# A Nanobody Against Glucose-1-Phosphate Adenylyltransferase

The target is a glucose-1-phosphate adenylyltransferase from flowering plants (Mesangiospermae), possibly a single domain of it: MMMGADGYQTDAEIASLLENGKVPIGVGENTKIRKCIIDKNAKIGRNVIIANADGVEEADRPEEGFYIRSGIVVVVKNATIKDGTVI

The starting binder is a nanobody: QVQLQESGGGLVQAGGSLRLSCAASGFTVSSDLMGWYRQAPGKEREFVAWILIDGNLLYADSVKGRFTISRDNAKNTVYLQMNSLKPEDTAVYYCARRVRGRSPLDIYWGQGTQVTVSS

Predicted complex (target, then binder):
Amino acid sequence: MMMGADGYQTDAEIASLLENGKVPIGVGENTKIRKCIIDKNAKIGRNVIIANADGVEEADRPEEGFYIRSGIVVVVKNATIKDGTVI
Amino acid sequence: QVQLQESGGGLVQAGGSLRLSCAASGFTVSSDLMGWYRQAPGKEREFVAWILIDGNLLYADSVKGRFTISRDNAKNTVYLQMNSLKPEDTAVYYCARRVRGRSPLDIYWGQGTQVTVSS
Repeated sequence: MMMGADGYQTDAEIASLLENGKVPIGVGENTKIRKCIIDKNAKIGRNVIIANADGVEEADRPEEGFYIRSGIVVVVKNATIKDGTVI
Repeated sequence: QVQLQESGGGLVQAGGSLRLSCAASGFTVSSDLMGWYRQAPGKEREFVAWILIDGNLLYADSVKGRFTISRDNAKNTVYLQMNSLKPEDTAVYYCARRVRGRSPLDIYWGQGTQVTVSS
């Protein structure tokens, strides 16, 4: 389930929007997100790609607002993912 | 002396095809994320395609099904095959590199190659 600052959407709605190339509420324009968990109140910028681009199973990036577990990117609660980030 | 040199741009009629090349030096294209972005006049630079480390390909929705990204490791070169071109595809196309394991904001750009699609 992903929750933006200005609204809420269910996990099923978010997955459908992303698979159809649409931008969920609380996610910036031109952003592409694949198979990730977005925690409460996370803000995702414009032109962001979240796809586990490094192809790693585990990572801890707390200053950047995310971690990776079993290859899945998890954007932490209240984090902001800056415009142009490629995760 | 890391360099990304794009080539293959030009003028083409709508419905036509072009193949862009990005010759890389100073690093191995298979070791990093390689991709293509484009910038039309008056617009921000936008994502077109990436080759991820695991070999998976990502495309912007506006080009999916028409564009194909690939690489040739022996030539250390990344390609963008652009088919069924539309006037909306007119832009400067930039080769992009993101170093694996470095900051996810740290993207290196080439000089760009102009693609112009006439109606």

The site combines hydrophobic target residues (I49, A53, V86, I87) with charged ones (including K32, D54, E64 and K82). The nanobody meets it with its framework and all three complementarity-determining loops, CDR1 to CDR3. Numbering is sequential along each chain and follows no antibody scheme; residues are the binder's unless marked as the target's. All structures and effects on binding are computed, and none has been tested experimentally.

## CDR3 and the target's C-terminal end

Round 1 applies R98→M + G101→N + P104→M to the starting design, the first baseline. R98 forms a salt bridge with target D54 and both packs against and hydrogen-bonds to target V86. The G101 backbone bonds to target D54, while P104 rests against target E64, T85 and I87 and shares a backbone hydrogen bond with target V86. The combination is predicted to destabilize the complex greatly. No reliable binding arrangement emerges, and the three effects cannot be separated.

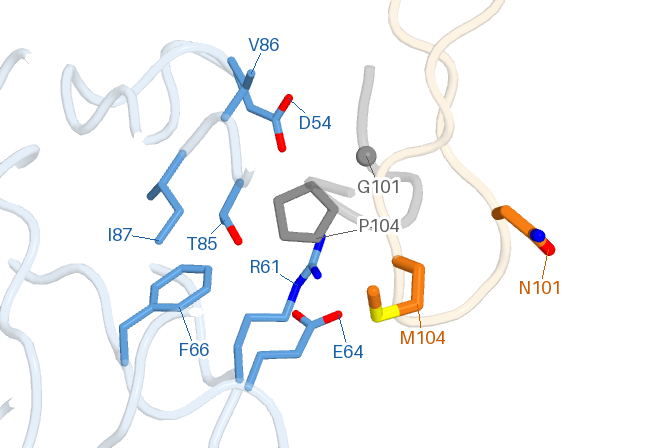
P104→M and G101→N overlaid on the baseline pose near target D54, E64 and V86, with old side chains gray, new ones orange and target residues blue. Throughout, dashed lines are the polar contacts of just the one model drawn; a bond that most other predictions lack is treated as absent in the text.

Round 2 tries I53→L + P104→A. Besides replacing the same proline, it changes a CDR2 residue that pairs its backbone with target A53 and touches target D54. The pair is predicted to stabilize the complex and becomes the baseline. L53 keeps both contacts. A104 retains the bond to target V86, and its backbone and S103 both gain hydrogen bonds to target E64, although R100 loosens from target D54. Replacing proline frees a backbone NH, which may explain the gain, but neither substitution is tested alone.

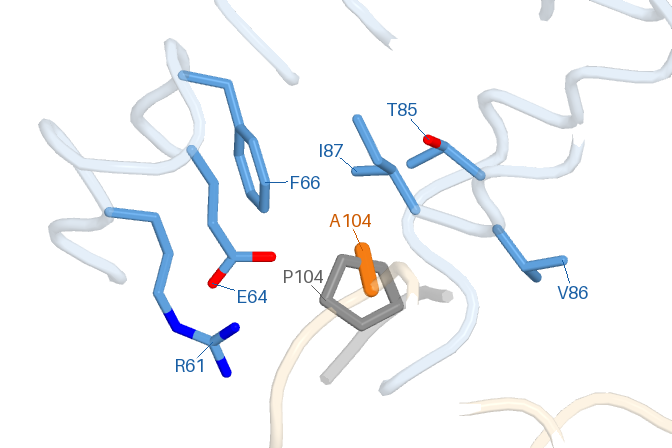
P104→A among target E64, F66, V86 and I87.

In round 3, L105→G removes a side chain lying against target K82 and T85. Predicted stability is about unchanged, and leucine stays. Glycine only grazes target E64 and T85, while the F47 backbone gains a bond to target N47. The leucine's packing appears dispensable.

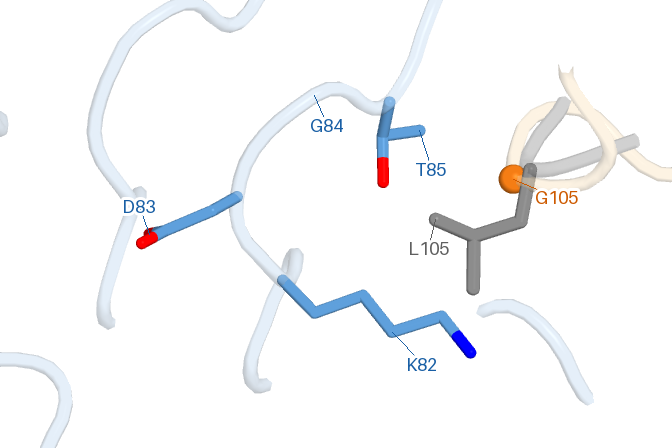
L105→G beside target K82 and T85.

Round 4 makes R98→N, replacing the arginine that links target D54 and V86. This single substitution is predicted to destabilize the complex severely, and the binder can no longer be placed with confidence. Short, neutral asparagine probably lacks both the reach and the charge to join these parts of the site.

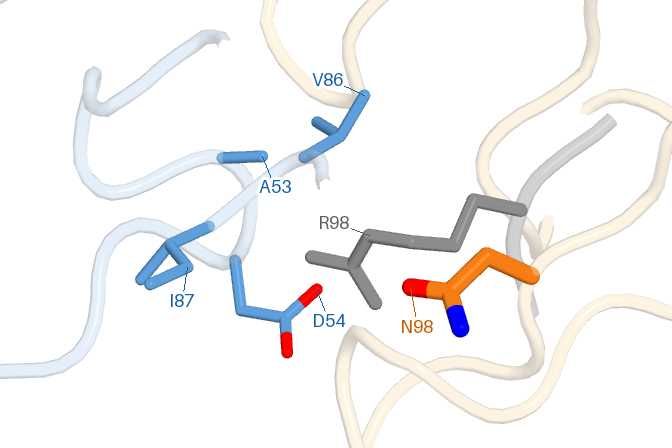
R98→N near target D54 and V86.

Round 5 tests R100→K, where arginine merely brushes target D54. The exchange is predicted to be roughly neutral and is not kept. Lysine packs against target D54, while A104 loses its contact with target I87. Either basic side chain seems acceptable.

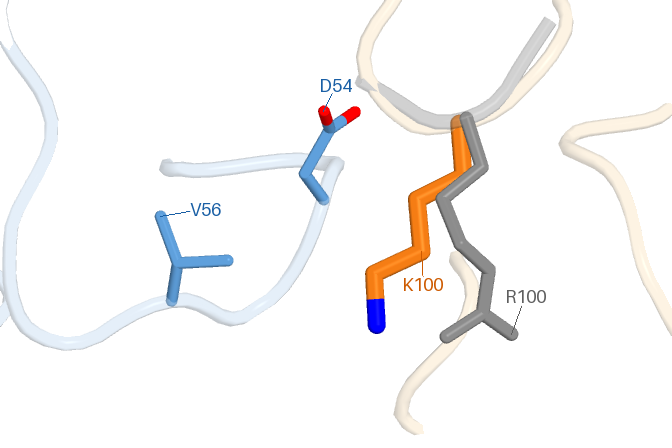
R100→K near target D54 and V56.

With L105→T, round 6 returns to the leucine against target K82 and T85. The complex is predicted to be about as stable as before, so the baseline stands. Threonine keeps only the contact with target T85, and the F47 backbone gains bonds to target N30 and N47. A large hydrophobic group seems unnecessary here.

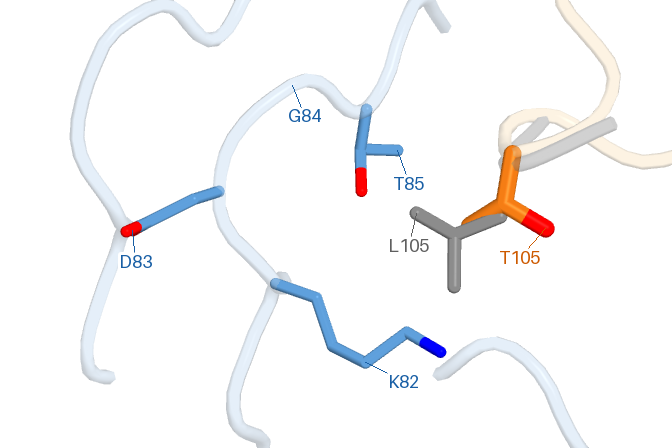
L105→T beside target K82 and T85.

Round 7, A104→Q + L105→W, changes that leucine together with the alanine that bonds to target E64 and V86 and touches target I87. A large destabilization is predicted. No dependable structure shows why, though two bulkier neighbors may crowd the loop away from its backbone partners.

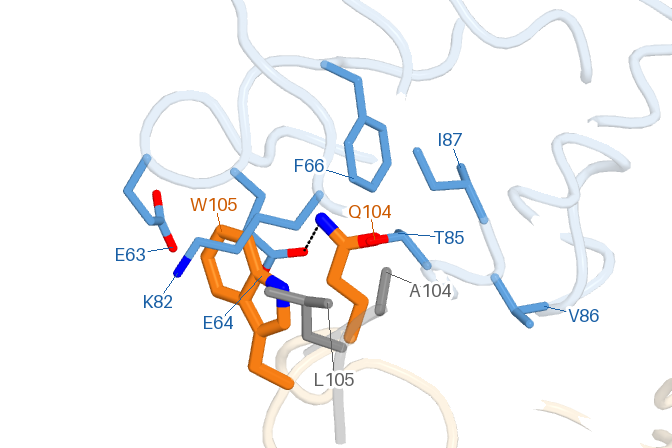
A104→Q and L105→W near target E64, K82 and V86.

Round 8 introduces R102→G at a residue whose backbone bonds to target R61. It is predicted to stabilize the complex and is carried forward. The same bond persists, so the contacts do not explain the gain. Removing a long, positive side chain near target R61 may ease repulsion.

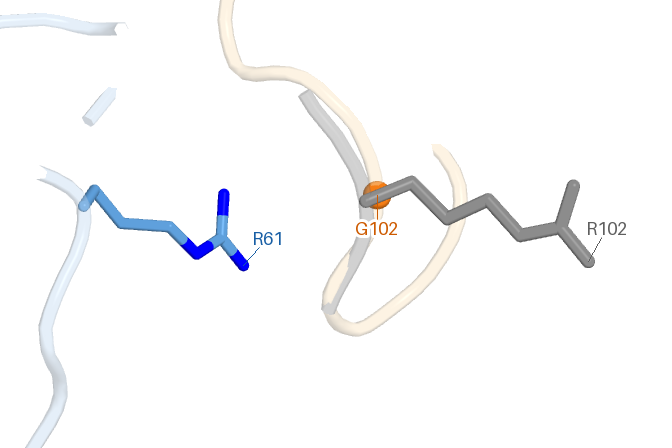
R102→G beside target R61.

Round 9 combines G102→L + A104→N + L105→E. In the baseline, G102 bonds to target R61, A104 bonds to target E64 and V86, and L105 leans on target K82 and T85. The set is predicted to destabilize the complex and is dropped. L102 now contacts target D54, V56 and R61, and E105 forms a salt bridge with target K82, but N104 loses alanine's backbone bonds. That loss plausibly outweighs the additions.

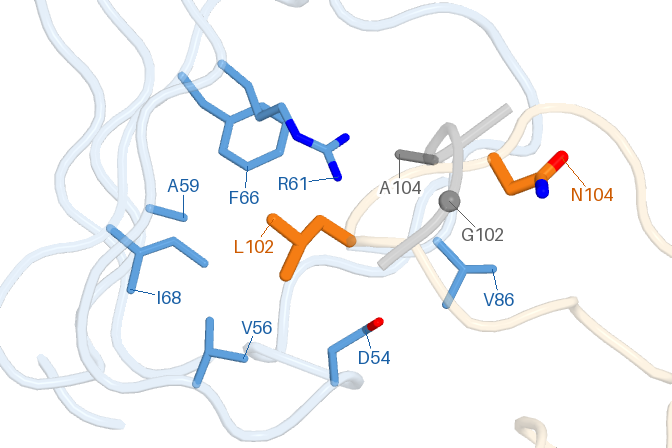
A104→N and G102→L near target D54, R61, F66 and V86.

## CDR2 and CDR3 across the site

Round 10 makes L58→E + S103→M + L105→G. L58 in CDR2 lies against target K32, S103 hydrogen-bonds to target E64, and L105 touches target K82 and T85. Together they are predicted to stabilize the complex, and all enter the baseline. E58 forms a salt bridge with target R34 and contacts target I49, M103 rests on target E64, and G105 makes only glancing contact. In the framework, Y37 gains a bond to the target G84 backbone, and F47 replaces E44 in bonding to target N47. The new charge pair is a plausible cause, though it is never isolated.

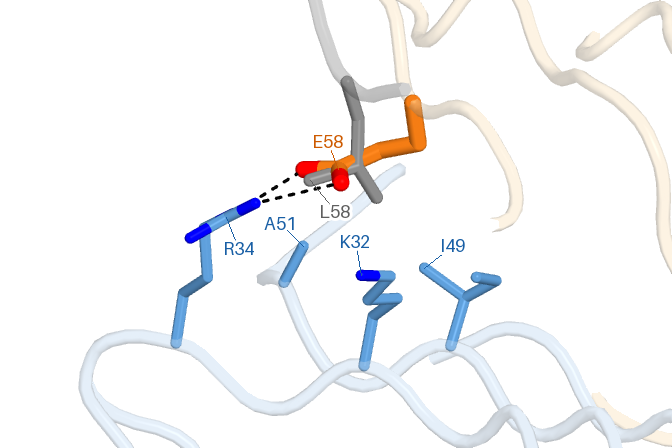
L58→E among target K32, R34 and I49.

In round 11, G102→A adds a methyl group where the backbone bonds to target R61. Little change in stability is predicted, and glycine remains. Alanine keeps the bond, suggesting that a small residue suffices without glycine's special flexibility.

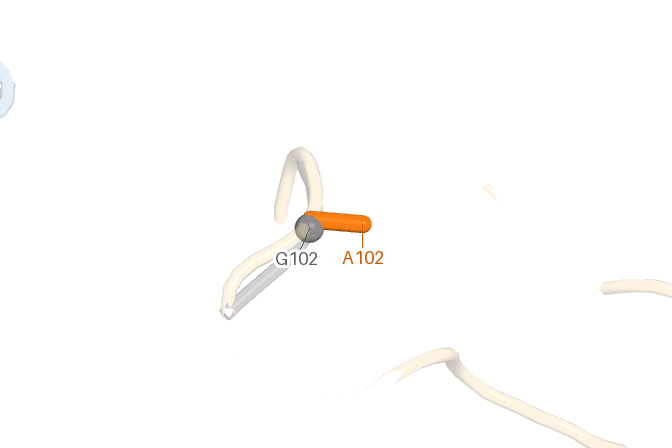
G102→A, with no target residue near enough to be drawn.

Round 12 tries L33→K + E58→W + A104→Y. L33 in CDR1 touches target A53, E58 pairs with target R34, and the backbone-bonded A104 now nestles against target F66 and I87. These substitutions are predicted to destabilize the complex strongly, leaving its geometry uncertain. A charge at a nonpolar contact, a lost salt bridge or crowding at position 104 could each contribute.

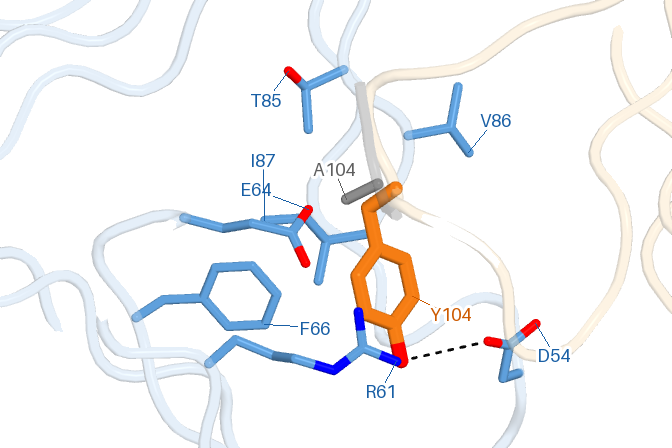
A104→Y near target E64, F66 and I87.

## Around target A53 and D54

Round 13, L53→Y + R98→Y, alters two neighbors of target D54: L53, which also bonds to target A53, and R98, which also holds target V86. The predicted result is a far less stable complex, with no well-defined pose. Tyrosine cannot reproduce arginine's salt bridge, which fits round 4, although Y53 may share the blame.

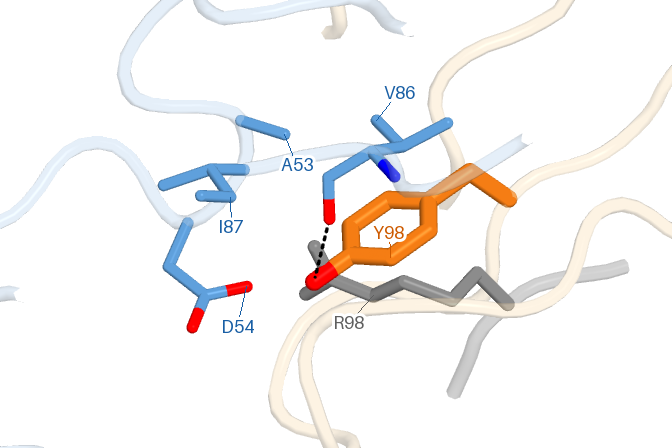
R98→Y near target D54 and V86.

Round 14 makes D54→N in the binder's own CDR2, at a residue with no lasting target contact. The substitution is predicted to stabilize the complex and joins the baseline. N54 hydrogen-bonds to the backbone of target A51 and N52, and its own backbone pairs with target A53. The likely reason is that an amide can donate hydrogen bonds to backbone carbonyls, whereas a similarly sized carboxylate cannot.

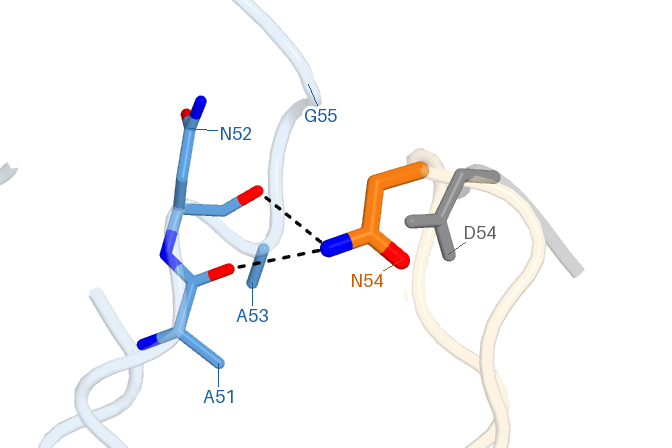
Binder D54→N beside target A51, N52 and A53.

Round 15 pairs R98→L + G105→Q, replacing the link between target D54 and V86 and a glycine that skims target K82 and T85. This is predicted to destabilize the complex greatly, and no trustworthy arrangement results. Since position 105 tolerates other changes, the loss of arginine is the likelier cause.

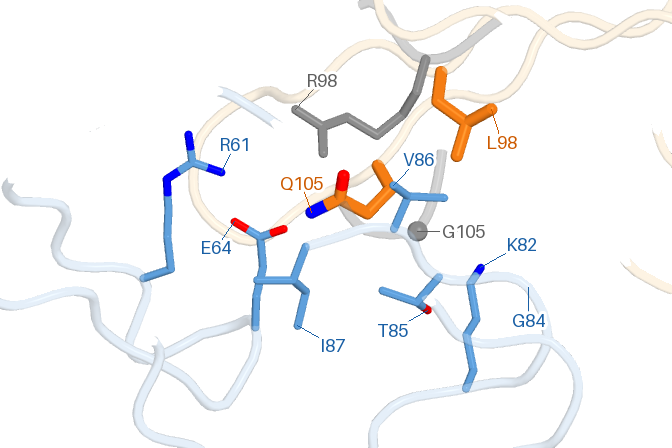
R98→L and G105→Q overlaid on the baseline pose near target K82, T85 and V86.

Round 16 tests L53→K + E58→N + G102→R. L53 contacts target A53 and D54, E58 engages target R34 and I49, and G102 bonds to target R61. The complex is predicted to be much less stable, so the baseline holds. K53 has no persistent contact, N58 loses the salt bridge, and R102 keeps the backbone bond. Y37 also releases target G84, and N54 releases target A51 and N52. CDR2 appears to loosen, and restoring R102 reverses round 8, but the individual shares are unknown.

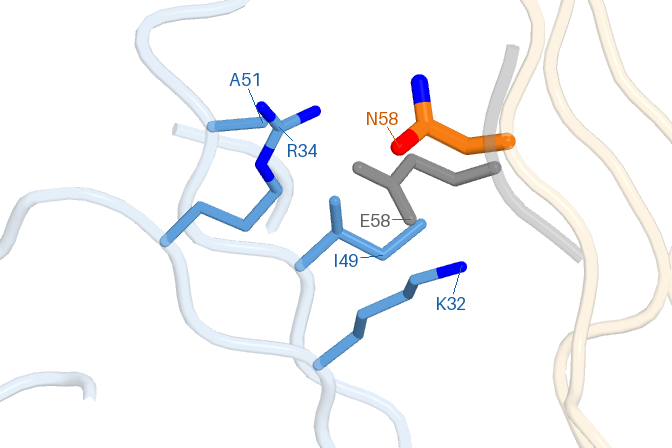
E58→N among target K32, R34, I49 and A51.

## The whole interface

The best design comes from round 14 and carries I53→L + D54→N + L58→E + R102→G + S103→M + P104→A + L105→G. Its complex is modeled with confidence and predicted to be far more stable than the starting one.

Its sequence is: QVQLQESGGGLVQAGGSLRLSCAASGFTVSSDLMGWYRQAPGKEREFVAWILLNGNLEYADSVKGRFTISRDNAKNTVYLQMNSLKPEDTAVYYCARRVRGGMAGDIYWGQGTQVTVSS

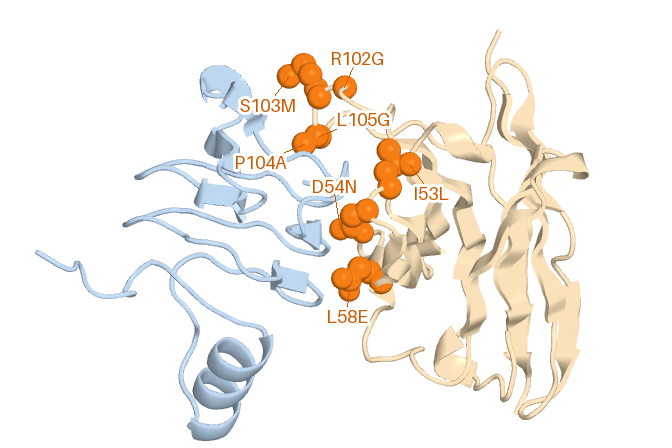
The final complex, with the target pale blue, the binder pale orange and side chains that differ from the start as orange spheres.

The predictions favor a binder that hydrogen-bonds to the target's backbone at A51 to A53 and at V86, supported by salt bridges. In CDR3, they favor arginine at 98 to span target D54 and V86, alanine at 104 to fit against target F66 and I87, and glycine or alanine at 102. Position 100 accepts either arginine or lysine, and 105 accepts leucine, threonine or glycine.

In CDR2, they favor asparagine at 54 as a neutral hydrogen-bond donor. Leucine at 53 and glutamate at 58, facing target R34, are supported only in combinations, as is methionine at 103. L33, F47, W50 and L52 supply hydrophobic packing, while E44 and D61 pair with target R46 and K32.

The predictions argue most clearly against replacing R98. Every variant with a larger residue at 104 (methionine, glutamine, asparagine or tyrosine) also fares worse, though always alongside other substitutions. Extra side-chain contacts appear to be a poor trade when they cost backbone hydrogen bonds.